Design review of a minibinder against a PIN-family toxin

The target is the PIN-family toxin component of a toxin-antitoxin system from Alphaproteobacteria: MIVVVDTSVIISAALKRDSPPDLALEAALSPHNQMIISREVRDEYREVLFRPKFDRFAPVARRAQLLDTLVDAAILISVTIDIHECADPKDDKYLALAHAGRADVIVSSDDHLLRLHPWRGIAILNPKNFIARAAITPG

The starting design is a 63-residue minibinder: MKNLSPEEREEKWKELSRKMAEVIGEEGLKAYHEEVAKYPESERLEIQELSLILAERRKAARQ

Structure prediction before any mutation:
Amino acid sequence: MIVVVDTSVIISAALKRDSPPDLALEAALSPHNQMIISREVRDEYREVLFRPKFDRFAPVARRAQLLDTLVDAAILISVTIDIHECADPKDDKYLALAHAGRADVIVSSDDHLLRLHPWRGIAILNPKNFIARAAITPG
Amino acid sequence: MKNLSPEEREEKWKELSRKMAEVIGEEGLKAYHEEVAKYPESERLEIQELSLILAERRKAARQ
Repeated sequence: MIVVVDTSVIISAALKRDSPPDLALEAALSPHNQMIISREVRDEYREVLFRPKFDRFAPVARRAQLLDTLVDAAILISVTIDIHECADPKDDKYLALAHAGRADVIVSSDDHLLRLHPWRGIAILNPKNFIARAAITPG
Repeated sequence: MKNLSPEEREEKWKELSRKMAEVIGEEGLKAYHEEVAKYPESERLEIQELSLILAERRKAARQ
């Protein structure tokens, strides 16, 4: 599957090792899947991951290593389309990326995104529902 | 299975927890259970079962 991951899932994975969001992110990075990013999504990952309020939960070095892993593993998609369908305009970038990159799924914990499921043939799943789909795939 | 009695569900939970601790450690299990507690009680057994499948796959891939 071609997979877009919302920043909320990235943050949860960074802060809570082995949690459902962390296992979902690991599954998205597995050889059976291909994660995609855009410049806007990557810039948001960087901006949010390094907010000082997360220092008490995970070391900066761990968060930096996660970002390096994501940038190295994901395919960078050039997004030239505008989409204006989310209640929070900051979330439109995930829809634009998913459409431009022909994603099969967006993984998100954000109810505003989840309520759009299914969107233009793209599934929008929370971490639990994504790991359930990943778990039925033979290893 | 969805048809488990309350006693069967408790035994399955203990079994899954024991196996999960073998994969992620006792401290990891404690933190993991705190995260799963955020989900509805009716979903927690399935969540841990799925989590164990993926956690074991992750461990096997690193060997």

The site spans two stretches of the target. One runs from the loop K16 to S19 into a helix bearing P20, D22, L23 and E26. The other runs from N126 through a helix bearing P127, K128, I131, A132, A134 and A135 to the tail, T137 to G139. All structures here are modeled, and all effects on binding are computed estimates that no experiment has tested. Replacements are always in the binder, and each variant is compared with the baseline, the best design so far.

A21->V, in helix 1, is predicted to be unfavorable for binding. Neither this variant nor the starting design settles into a reliable position on the target, so contacts cannot explain the difference.

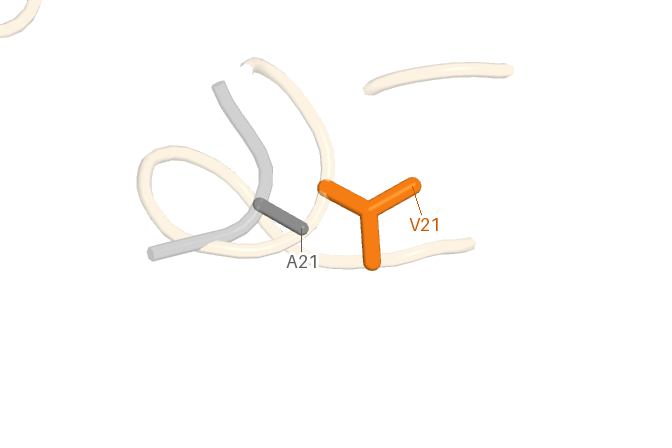
A21->V, with the old side chain gray and the new one orange; target residues, blue in close-ups, are too distant to appear. Throughout, dashed lines are the polar contacts of just the one model drawn; the text counts only contacts that most of the models share.

The thing to know about Q48->K/A55->L is that it greatly strengthens the predicted interaction. The binder now has a defined placement, with L55 of helix 3 against target D18 and L23. Leucine plausibly supplies a hydrophobic contact that alanine is too short to make. K48, in the same helix, has no consistent partner, though this pair alone cannot apportion credit. Both replacements enter the baseline.

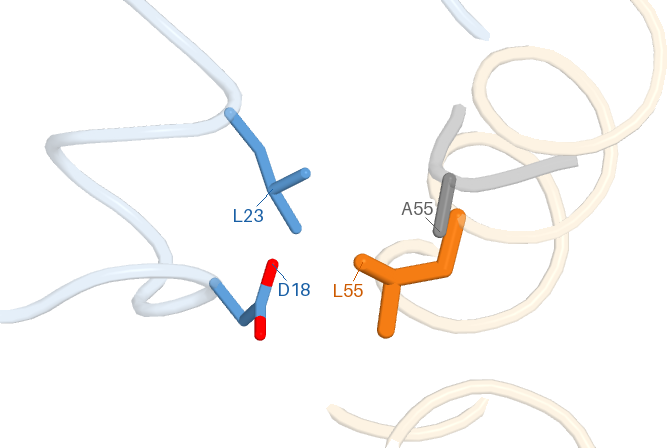
A55->L with target D18 and L23.

The E43->A/L50->W variant is expected to bind far less avidly than the baseline. In helix 3, E43 only grazes target K128, while L50 rests on target I131 and A132. With both replaced, the binder's placement becomes uncertain. Tryptophan may be too bulky between the two helices, but the lost glutamate could also matter.

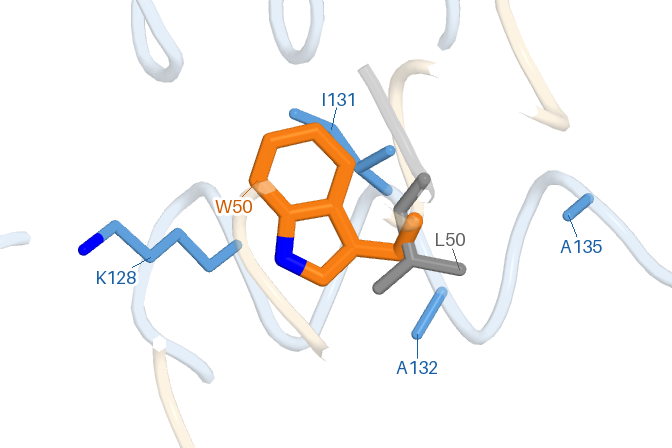
L50->W with target K128, I131, A132 and A135.

V23->I/L55->A is computed to be strongly unfavorable. V23, in helix 1, makes no lasting target contact, whereas L55 meets target D18 and L23, and the variant no longer docks convincingly. Losing the leucine's packing is the likelier cause.

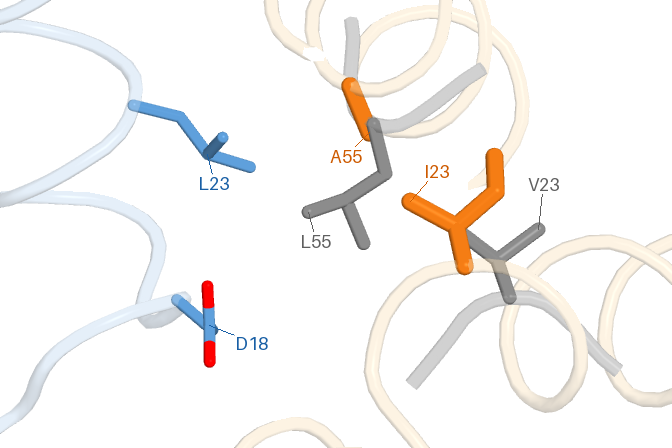
L55->A and V23->I with target D18 and L23.

I53->R/R57->I greatly weakens the modeled interaction. Both original helix 3 residues lie against target A135, and R57 hydrogen-bonds to the backbone of target A134, A135 and T137. The variant has no dependable binding mode. Arginine suits the exposed carbonyls at a helix end, to which an isoleucine side chain can donate nothing, and an arginine one turn earlier apparently does not compensate.

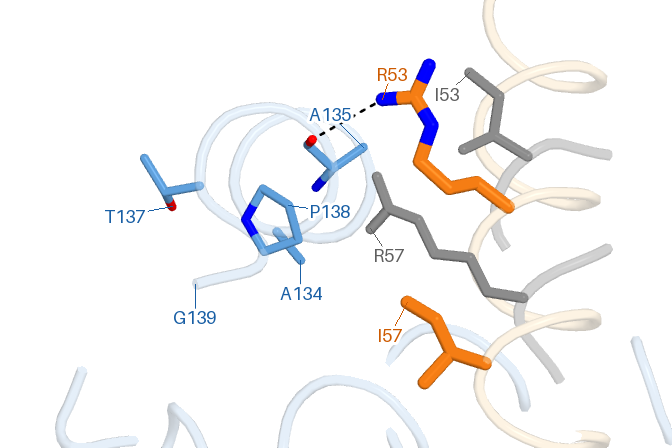
R57->I and I53->R with target A134, A135 and T137 to G139.

With V23->I alone, the design is expected to bind more avidly than the baseline, and the replacement is kept. Neither side chain holds a target contact, and binder L55 loses its packing against target D18, so the contacts do not explain the gain. This design differs from the V23->I/L55->A variant only at position 55, which ties that earlier loss to removing the leucine.

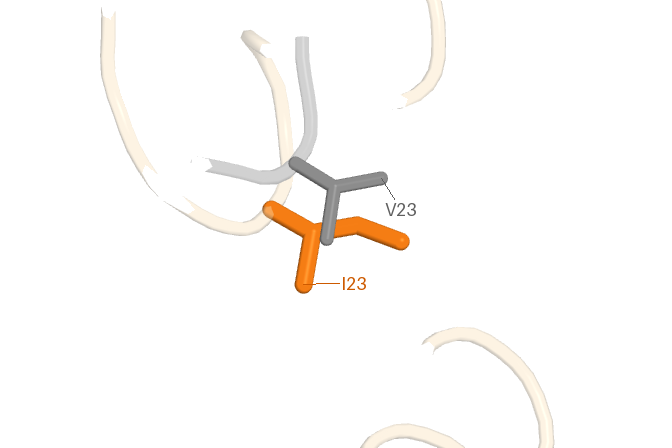
V23->I, with no target residue near enough to draw.

Y39->M is strongly unfavorable in the prediction. Y39, in the loop between helices 2 and 3, lies against target P20, and with methionine no clear complex emerges. Aromatic rings pack well on proline, and a flexible chain probably cannot replace that flat face.

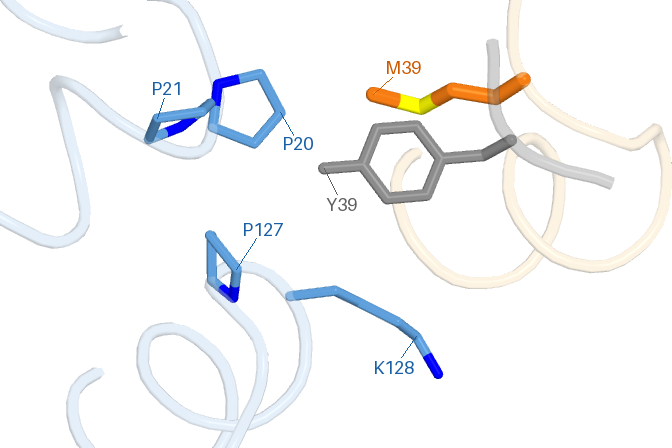
Y39->M, overlaid on the baseline pose, with target P20, P21, P127 and K128.

The point about I53->D/R57->I is that it sharply weakens the predicted interaction. Where the baseline covers target A135 and hydrogen-bonds to the nearby backbone, the variant cannot be placed reliably. Opposite charges at 53 have now fared alike, but both came with R57->I, so either position could be responsible.

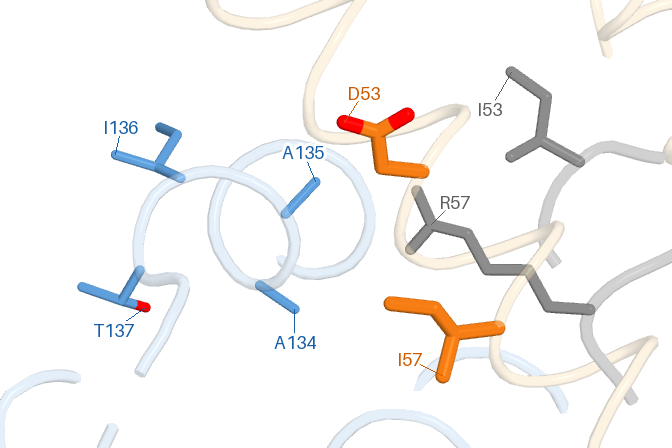
R57->I and I53->D with target A134 to T137.

The Y32->H variant should, by the modeling, bind much less avidly than the baseline. Y32, in helix 2, only brushes target D18, S19 and P20, yet histidine leaves the docking unresolved. Such light contacts hardly explain so large a loss; the larger ring may also support the binder's own fold.

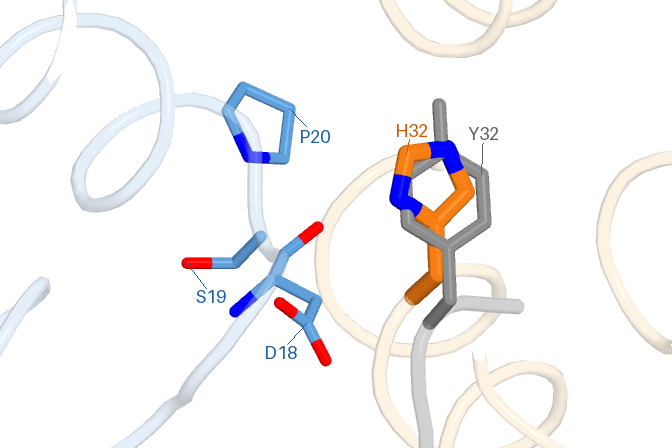
Y32->H with target D18, S19 and P20.

R58->D is predicted to be highly unfavorable. R58, in helix 3, forms salt bridges with target D18 and E26 and lies along E26. Aspartate would bring a negative charge to this acidic patch, which likely explains why the variant finds no settled position.

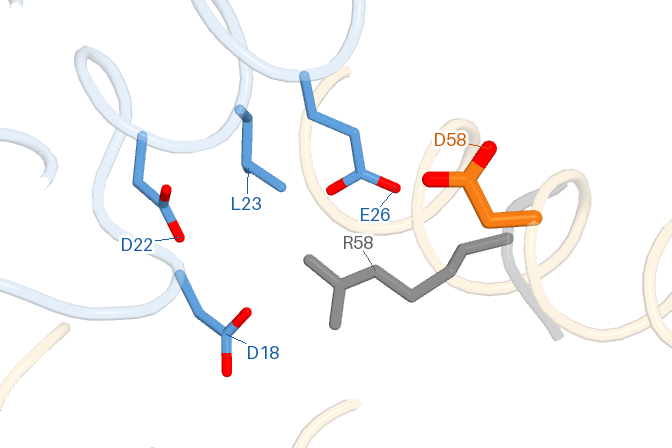
R58->D, overlaid on the baseline pose, with target D18, D22, L23 and E26.

E35->I/L50->F greatly weakens the computed interaction. E35, in helix 2, touches target K16 and S19 and pairs with the lysine's charge, while L50 covers target I131 and A132. The variant has no well-defined interface. The missing salt bridge, crowding by the aromatic ring, or both could account for this.

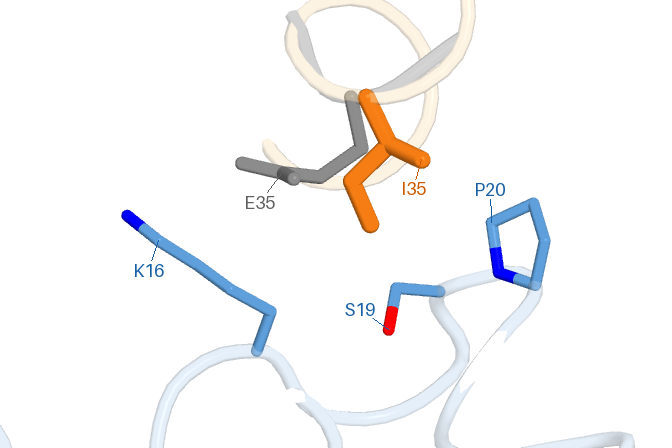
E35->I, overlaid on the baseline pose, with target K16, S19 and P20.

The I24->V variant is expected to bind far less avidly than the baseline. I24 reaches from helix 1 to target D18, and with valine the placement is no longer trustworthy. The side chain is only one carbon smaller, which suggests that its reach or its packing within the binder has little margin.

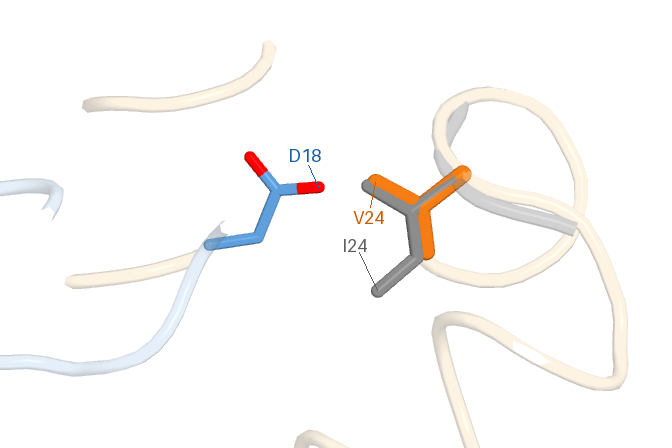
I24->V, overlaid on the baseline pose, with target D18.

E35->P/R58->V is modeled as strongly unfavorable. It removes the side chains that bridge to target K16, D18 and E26, and no convincing arrangement remains. Proline may also distort helix 2, and these effects cannot be separated.

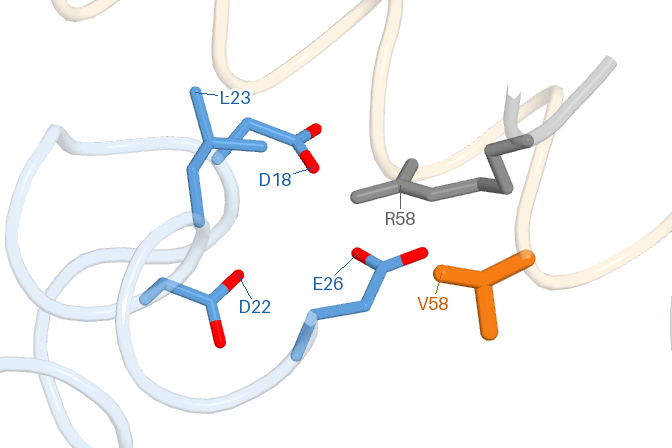
R58->V, overlaid on the baseline pose, with target D18, D22, L23 and E26.

The thing to know about L55->F is that it severely weakens the predicted interaction. L55 sits on target L23 in the baseline, while the phenylalanine variant lacks a reliable fit. Since alanine also fares poorly here, the position seems to need a particular size and shape as well as hydrophobicity.

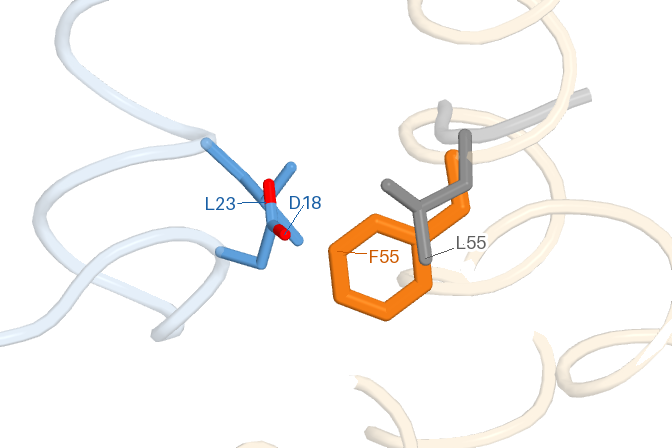
L55->F, overlaid on the baseline pose, with target D18 and L23.

The I47->N/R57->M variant is predicted to bind much less avidly than the baseline. I47, in helix 3, leans on target K128, and R57 holds the backbone around target A135; after replacement, the binding mode is uncertain. Asparagine offers less nonpolar surface and methionine cannot donate arginine's hydrogen bonds, so both may contribute.

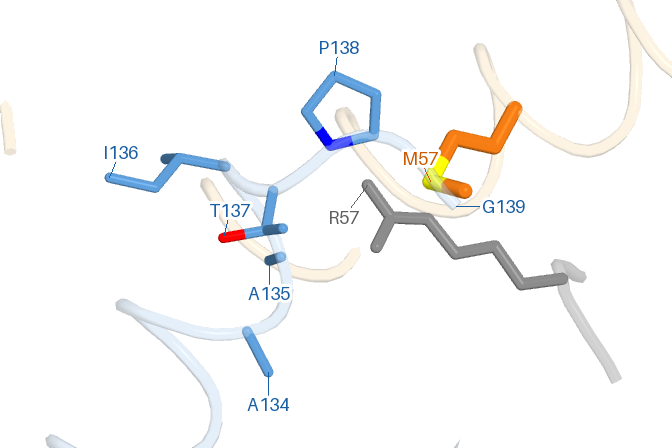
R57->M, overlaid on the baseline pose, with target A134 to G139.

R58->Y is computed to be very unfavorable. Tyrosine cannot form the salt bridges to target D18 and E26, and the binder loses its defined placement. Together with the aspartate and valine variants, this suggests that the patch calls for a positive charge on a long side chain.

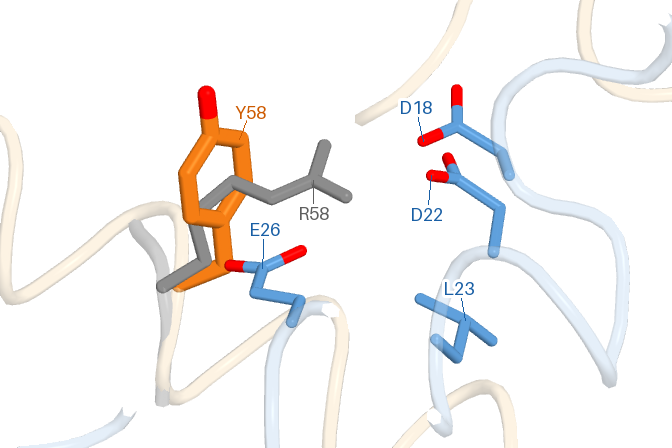
R58->Y, overlaid on the baseline pose, with target D18, D22, L23 and E26.

A21->V/I47->L strengthens the predicted interaction, and both replacements are kept. Where I47 meets only target K128, L47 also reaches target P20, linking the two stretches of the site. Elsewhere, binder Y39 gains target K128, L55 regains target D18, and R58 adds a salt bridge to target D22. Position 21 has no stable target contact before or after. Leucine's different branching may seat the binder better, but it is never tested alone, and the earlier loss with A21->V comes from a different baseline.

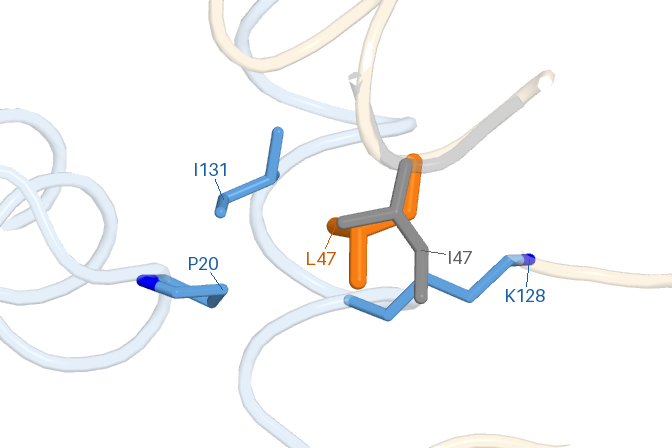
I47->L with target P20, K128 and I131.

The best design overall carries A21->V/V23->I/I47->L/Q48->K/A55->L, has a confidently modeled interface, and is predicted to bind far better than the start: MKNLSPEEREEKWKELSRKMVEIIGEEGLKAYHEEVAKYPESERLELKELSLILLERRKAARQ

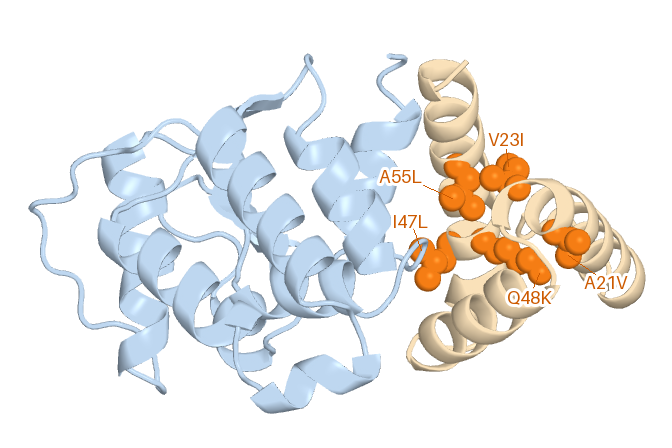
The whole final complex, with the target pale blue, the binder pale orange and side chains that differ from the start as orange spheres.

Against this target, the predictions favor a helix 3 face of medium-sized aliphatic residues: L47 on target P20 and K128, L50 on target I131 and A132, I53 on target A135, L54 on target L23 and I131, and L55 on target D18 and L23. Polar anchors surround it: R58 for target D18, D22 and E26, R57 for the backbone at the end of the target's last helix, E35 for target K16 and E46 for target K128. They also favor tyrosines at 32 and 39 beside target P20, isoleucine at 24 against target D18, and isoleucine at 23 despite its lack of contact. Evidence for binder positions 35, 47, 50, 53 and 57 comes only from paired replacements, and E46 and L54 are never varied.

The predictions disfavor removing the positive charge at 58, putting alanine or phenylalanine at 55, shortening I24, and the replacements Y32->H and Y39->M. With less certainty, they also argue against aromatics at 50, charges at 53, asparagine at 47, and giving up E35 or R57.